# Fitting a minibinder to a gecko lectin

A tyrosine sits on a strand of the LmsL-like C-type lectin from geckos (Gekkota), offering a partner both an aromatic ring and a hydroxyl group. It and a nearby helix form part of the site for a 74-residue helical minibinder.

The target sequence: MTLFAGLFFCLLGSLLSSSWAEAAPQPELQAGTHCPFNTHSIKEGNAWYCYELYERPRSFPKAEVVCQQNRNGGHLASITSKKQTESIGGYISEISKEKARVWIGLYREQNSDLVRGWRWTDGSFFDYKNWVKGEPNNAGGDEFCVELTAESGFERWNDVSCSSEKSFLCRWRVL

The starting binder: NKKIIIIMLIIAIIIKEIMLRELYERYEYNKYLLRKYGGTDKDLEENEEEYRRQKKQIKRQIFALIIFLIIALQ

This is the structural model for those sequences.
């Protein structure tokens, strides 16, 4: 009876577990900080934001799904200032193992133009631009998504096909 | 005691049924996001395969809990 009851509780515990999230780091908060261990934090106005690099290669749409699933209010990162550009570039340059180019949350819909069609997946206002010289160029006619280039130190933007798979940067608000 | 075990099994089954509903809602929302942002057929297939795998796992867990409940009621 007692051994059988103990076995039931062990089995019950394992049956109650769930794991439908992508294998992302569990939140482990740094002491006295706003962001989990091994993530990057930036104060943007009155709020703290966390940034997390993922190096398992994903298409742009799948990367956005992962960011939204792994973090409450998470999206592919928006970059709306020079401060963010420099801080993010430094973070990725320091920790990237693959040195792969990195998705950010900038995209445009098919049939939009290259000037005013750009949008952030998190709904941030689009006015700050940091394109690689000569971009966006829509090379091949199928470039609706935006990456940070490794050769720019992950600071400059390039338009590319949304289906290419690469590292990606998630961003979410703490408070 | 036997009554406590039966109650815990019933609660566990209810929790798993809720998880199954939440899994479906998440799958549908992820499918919407993939379509919204131009996901490929590969992306959609992977999303569906993930859903089917997790659904099957939860259904097997529910089946096991029901078997344990039947045994406990004996």
């Amino acid at each position: 009876m007692t051994l059988f009851a103990g076995l039931f509780f062990c089995l019950l515990g394992s049956l109650l577990s769930s794991s439908w999230a992508e294998a992302a780091p569990q939140p482990e908060l740094q002491a006295g900080t706003h962001c989990p261990f091994n993530t990057h934090s930036i104060k943007e106005g009155n709020a703290w934001y966390c940034y997390e690099l993922y190096e398992r290669p994903r298409s742009f749409p799948k990367a956005e799904v992962v960011c939204q699933q792994n973090r409450n209010g998470g999206h592919l990162a928006s970059i709306t200032s020079k401060k963010q550009t420099e801080s993010i570039g430094g973070y990725i340059s320091e920790i990237s193992k693959e040195k792969a180019r990195v998705w950010i949350g900038l995209y445009r819909e098919q049939n939009s133009d290259l000037v005013r069609g750009w949008r952030w997946t998190d709904g941030s206002f689009f006015d700050y631009k940091n394109w690689v010289k000569g971009e966006p160029n829509n090379a091949g006619g199928d470039e609706f998504c935006v990456e940070l280039t490794a050769e720019s130190g992950f600071e400059r933007w390039n338009d590319v096909s949304c289906s290419s798979e690469k590292s990606f940067l998630c961003r979410w608000r703490v408070l | 005691n036997k009554k406590i075990i039966i109650i815990m099994l019933i609660i566990a089954i209810i929790i798993k049924e809720i998880m199954l509903r939440e899994l479906y809602e998440r799958y549908e929302y992820n499918k919407y996001l993939l379509r919204k942002y131009g996901g490929t057929d590969k992306d959609l297939e992977e999303n569906e395969e993930e859903y089917r795998r997790q659904k099957k796992q939860i259904k097997r867990q529910i089946f096991a809990l029901i078997i344990f409940l039947i045994i406990a009621l004996q």

Every structure and binding effect described here is computed, and none is measured. Each mutant is compared with its parent, the best design up to that point.

## Q61R

The binder's Gln61, in helix 2, rests against target Leu15. What does a longer, charged arginine do? The mutation is predicted to be neutral. Arg61 keeps the Leu15 contact and hydrogen-bonds to the backbone of target Ser17, but the extra bond brings no evident gain.

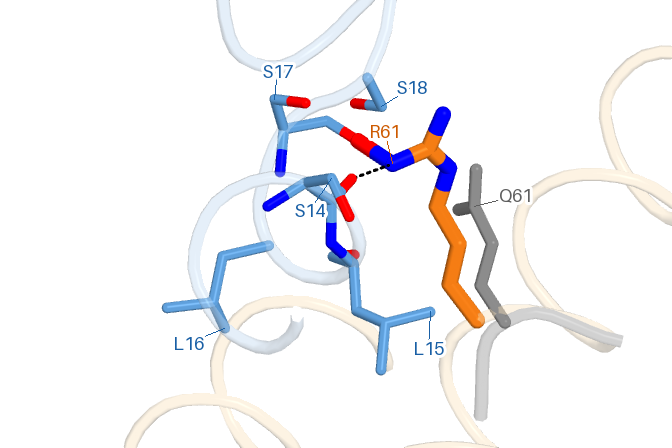
Q61R near target Leu15 and Ser17, with the old side chain in gray, the new one in orange and target residues in blue. These views use one predicted model apiece and draw its polar contacts as dashes; the text goes by what most predictions agree on, which may be fewer bonds.

## L65F

Binder Leu65 also lies against target Leu15. How does an aromatic ring compare? Predicted affinity holds steady. Phe65 reaches target Leu12 as well, and either greasy side chain seems to suit these leucines.

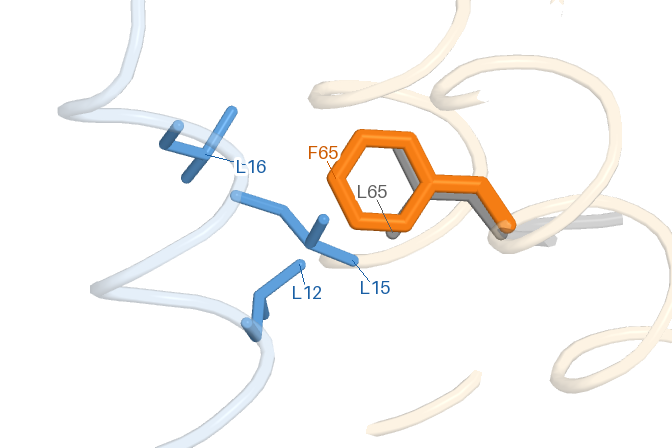
L65F beside target Leu12, Leu15 and Leu16.

## I71V

Ile71, near the binder's C-terminus, has no lasting contact with the target. Does trimming it to valine matter? The calculation shows no preference. Val71 makes no lasting contact either, so the missing carbon probably had little to do.

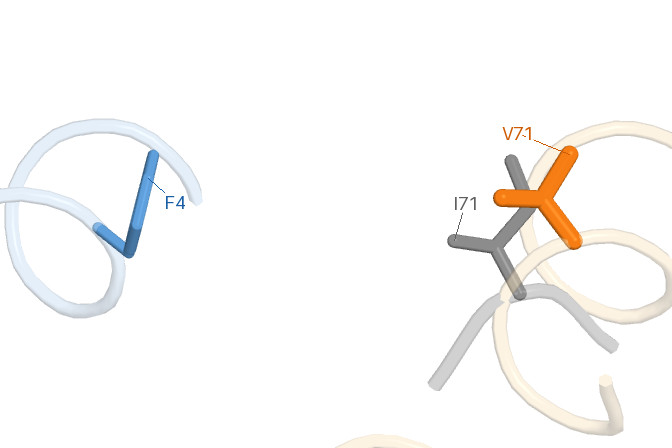
I71V, with target Phe4 drawn.

## D43Q

In helix 2, binder Asp43 hydrogen-bonds to target Ser59. What happens with a longer, uncharged glutamine? Predicted affinity decreases sharply, and the mutant has no reliable placement on the target. A short carboxylate may matter here, both for reaching the serine and for complementing nearby target Lys62.

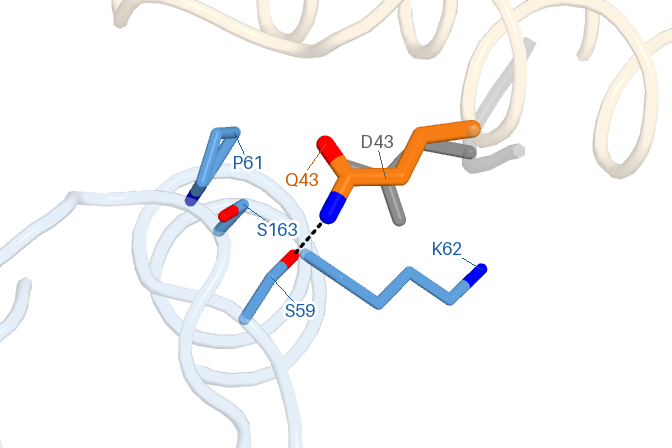
D43Q near target Ser59, Pro61, Lys62 and Ser163.

## Y37W

From the loop between the binder's helices, Tyr37 nestles among target Phe60, Pro61, Glu64, Tyr107 and Thr121. How does tryptophan fare there? It is predicted to be strongly deleterious, leaving the binding geometry uncertain. The double ring may be too bulky for this niche.

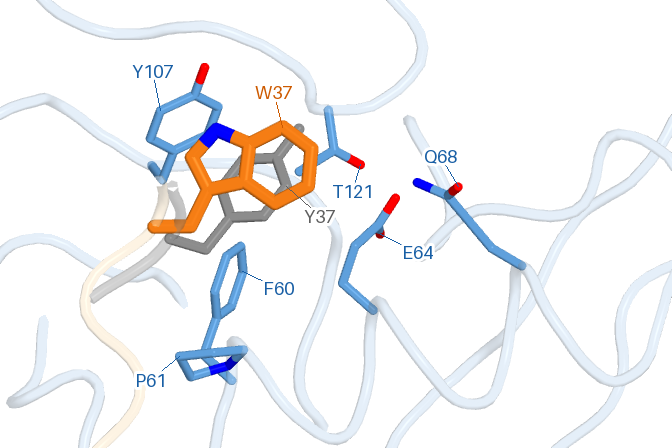
Y37W laid onto the parent's pose, among target Phe60, Pro61, Glu64, Tyr107 and Thr121.

## F68I

Binder Phe68 covers target Phe8, Leu11 and Leu15. What follows from swapping its ring for isoleucine? The mutant is predicted to bind about as tightly as the parent. Ile68 touches only Phe8, which suggests that the leucine contacts contribute little.

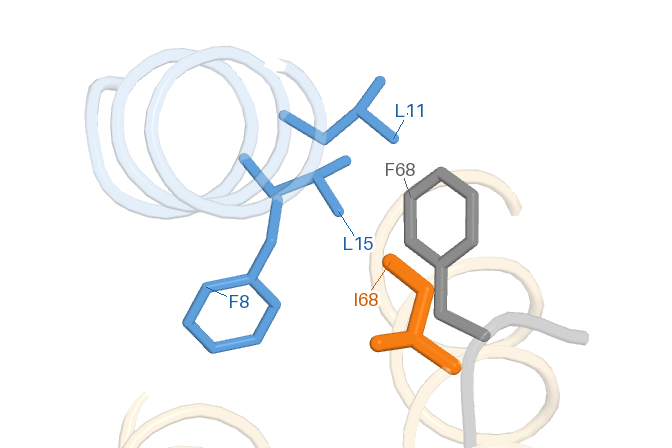
F68I beside target Phe8, Leu11 and Leu15.

## R26L

In helix 1, binder Arg26 leans on target Trp20. What difference does leucine make? Predicted affinity is essentially unchanged. Leu26 lies against the same ring, so a hydrocarbon surface appears sufficient in this pose.

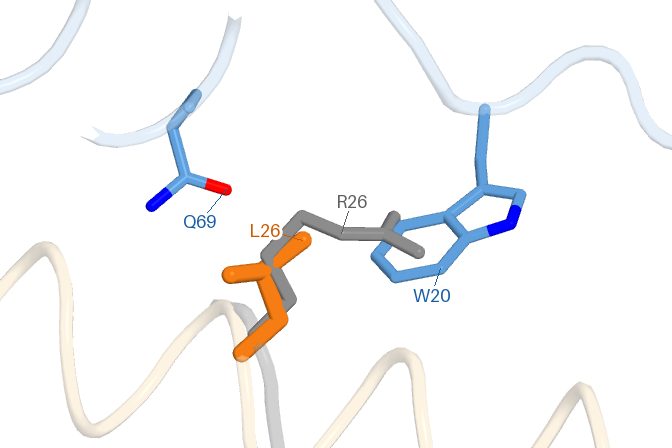
R26L near target Trp20 and Gln69.

## N30K

Binder Asn30 sits against Val65 and Gln69 on the target's helix and hydrogen-bonds to the glutamine. How does lysine compare? The calculation strongly disfavors it and finds no convincing pose. A long, charged chain probably cannot reproduce the close fit of a compact amide.

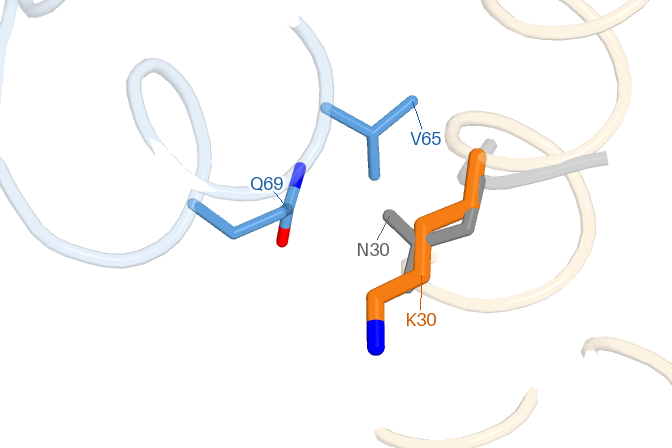
N30K facing target Val65 and Gln69.

## I15L

Binder Ile15 makes no persistent target contact. Does its isomer leucine behave differently? The swap is expected neither to help nor to hurt, and Leu15 likewise stays out of the interface. The starting design remains the parent.

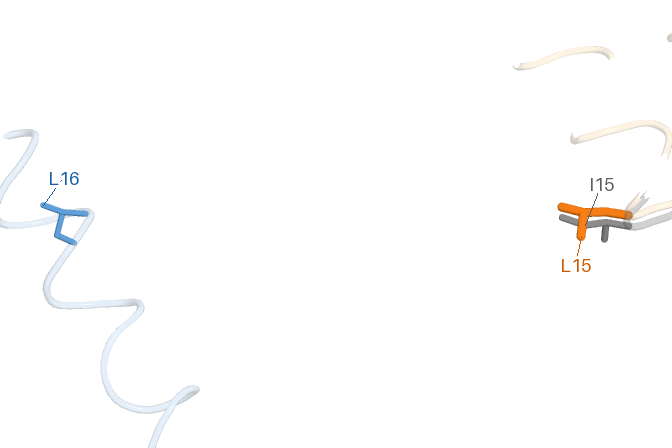
I15L, with target Leu16 drawn.

## E49Q

Glu49, in the binder's helix 2, also lacks a steady partner on the target. What does removing its charge do? Predicted affinity increases greatly, and this mutant becomes the parent.

Gln49 has no steady partner either, but the binder shifts. Its Arg26 moves from target Trp20 to Gln68, its Tyr29 hydrogen-bonds to target Tyr107, and its Asn30 hydrogen-bonds to Gln68. Binder Leu33 and Leu34 release target Val65 and Lys62, respectively. Losing a negative charge may favor this new seating, though no direct contact explains how.

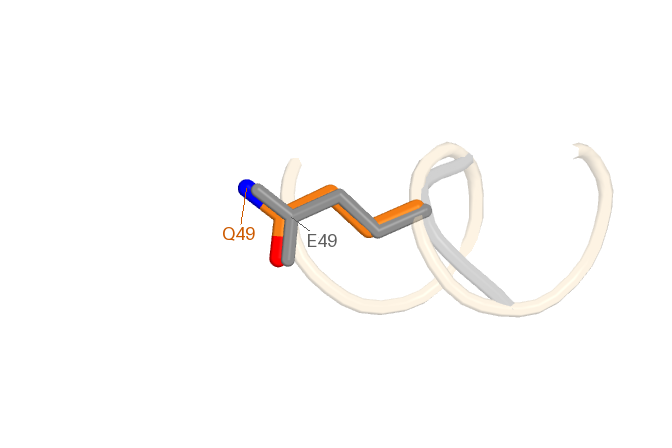
E49Q with the old binder laid onto the new pose, and no target residue close enough to draw.

## K16Q

In the new parent, binder Lys16 hydrogen-bonds to target Ser19. What happens if it becomes glutamine? The mutant is predicted to bind more weakly. Gln16 only grazes target Leu15, perhaps being too short to hold the serine. The pose shifts too: binder Tyr29 trades target Tyr107 for Gln68, and binder Arg26 leaves Gln68.

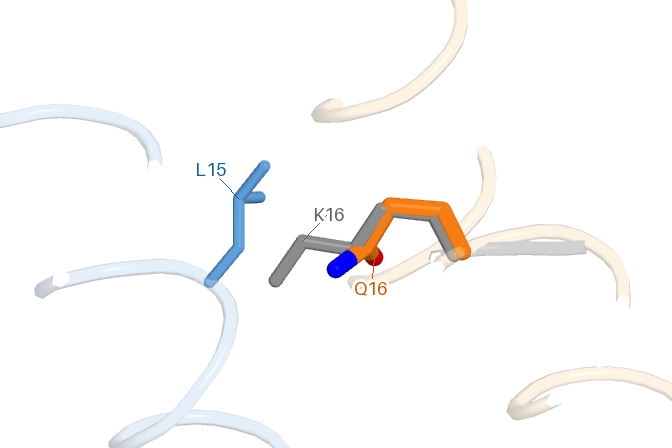
K16Q near target Leu15, with the old binder laid onto the new pose.

## E46K

Binder Glu46 now forms a salt bridge with target Lys62. What does reversing its charge do? The mutation is expected to hurt badly. Lys46 scarcely meets Lys62, and the likely cause is that attraction has turned into repulsion.

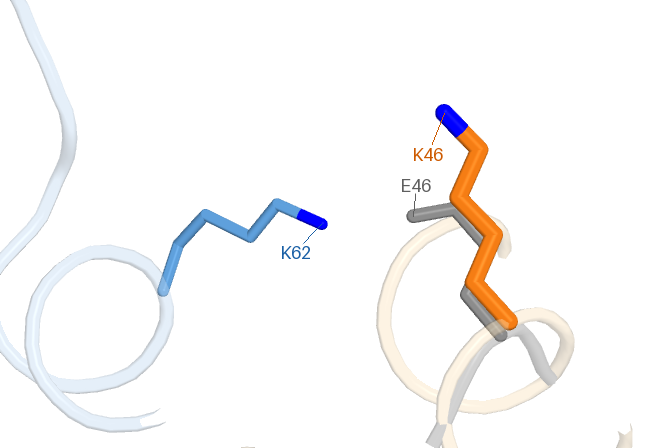
E46K opposite target Lys62.

## L33K

Binder Leu33 lies against target Glu64 and Tyr107. With an acid and a ring nearby, how does lysine fare? Predicted affinity decreases steeply, and the model cannot place the binder with confidence. Burying a charge against the tyrosine probably costs more than any pairing with the glutamate returns.

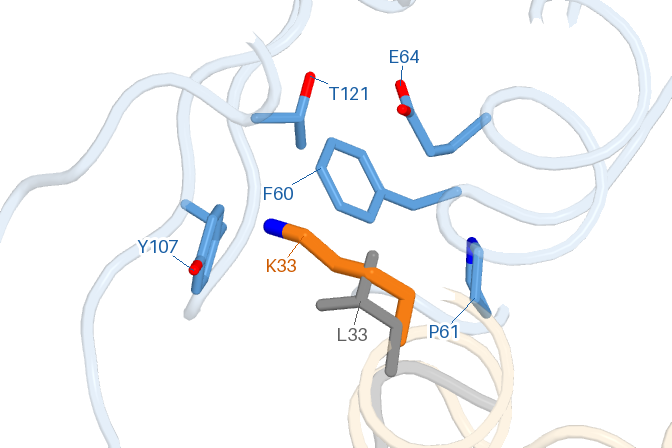
L33K laid onto the parent's pose, near target Pro61, Glu64 and Tyr107.

## Q61T

In this parent, binder Gln61 hydrogen-bonds to target Ser18 and touches Ser19. What does a shorter threonine do? It is predicted to be deleterious. Thr61 contacts target Leu15 instead, while elsewhere binder Tyr29 and Lys36 lose their hydrogen bonds to target Tyr107 and Gln110. Since arginine was tolerated in the earlier parent, this position may need a long polar side chain.

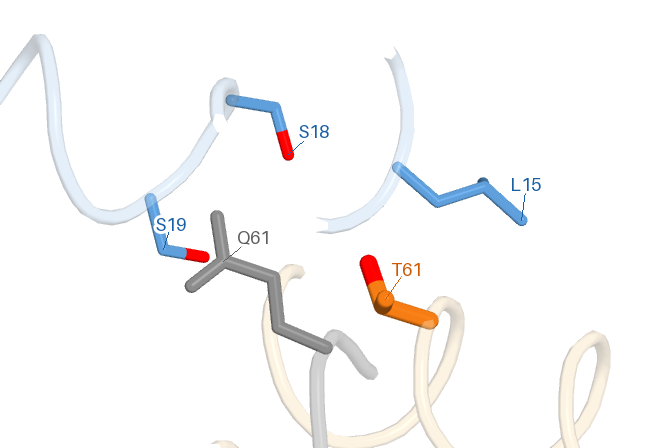
Q61T near target Leu15, Ser18 and Ser19.

## R53G

Binder Arg53 makes a salt bridge with target Glu22. What happens without a side chain there? The calculation disfavors the mutation. Gly53 holds no target contact, and the binder shifts: its Arg26 and Asn30 engage target Gln69, and its Tyr29 lets go of target Tyr107. Both the lost charge pair and glycine's tendency to loosen a helix could contribute.

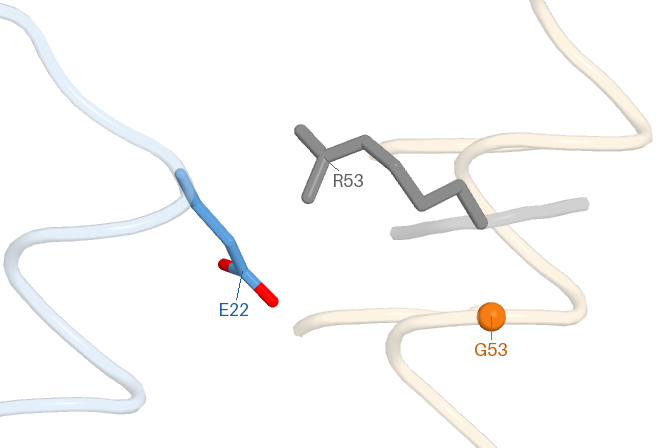
R53G near target Glu22, with the old binder laid onto the new pose.

## K36N

At the end of helix 1, binder Lys36 hydrogen-bonds through its backbone to target Gln110. Does asparagine change anything? The mutant is predicted to bind more tightly and becomes the parent. Asn36 keeps the backbone bond, while binder Ala64 loses touch with target Leu15. These contacts do not explain the gain, although asparagine often suits the turn where a helix ends.

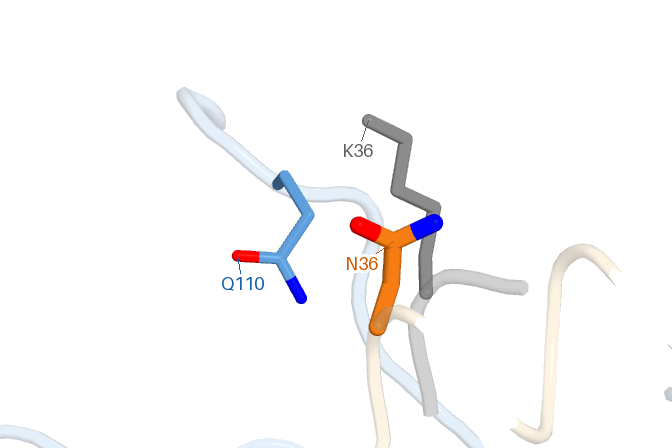
K36N beside target Gln110.

## The resulting design

The best design carries E49Q and K36N. It has a confidently modelled interface and is predicted to bind far more tightly than the starting binder.

Its sequence: NKKIIIIMLIIAIIIKEIMLRELYERYEYNKYLLRNYGGTDKDLEENEQEYRRQKKQIKRQIFALIIFLIIALQ

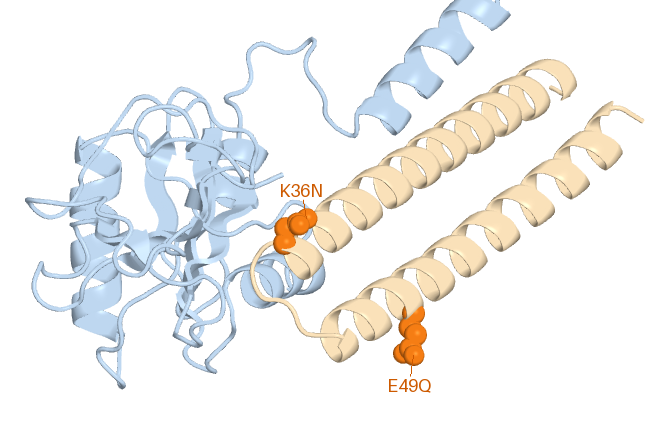
The final complex, with the target in pale blue, the binder in pale orange and the side chains changed by E49Q and K36N as orange spheres.

## What this target wants

The predictions favor a binder anchored around target Tyr107 and the helix running from Pro61 to Gln69. In the final model, binder Tyr37 fits among target Pro61, Tyr107, Arg108, Gln110, Phe144, Cys145 and Cys162, and hydrogen-bonds to the backbone of Arg108 and Gln110. Tyrosine is favored there over the bulkier tryptophan.

Helix 1 supplies the neighboring contacts. Leu33 covers target Glu64 and Tyr107, Leu34 rests on Pro61, and Tyr29 hydrogen-bonds to Tyr107 and the backbone of Thr121. The small amide of Asn30 meets target Val65 and Gln68, with Arg26 also against Gln68. On helix 2, the calculation favors the acids Asp43 and Glu46 facing target Lys62. It also prefers neutral amides at binder positions 36 and 49, for reasons that remain uncertain.

The predictions argue most strongly against lysine at binder positions 30, 33 and 46, tryptophan at 37 and glutamine at 43. Shortening Lys16, Gln61 or Arg53 is also expected to hurt, even though none holds a steady contact in the final model. Hydrophobic swaps near the target's N-terminal stretch, tested on the starting design, make little predicted difference.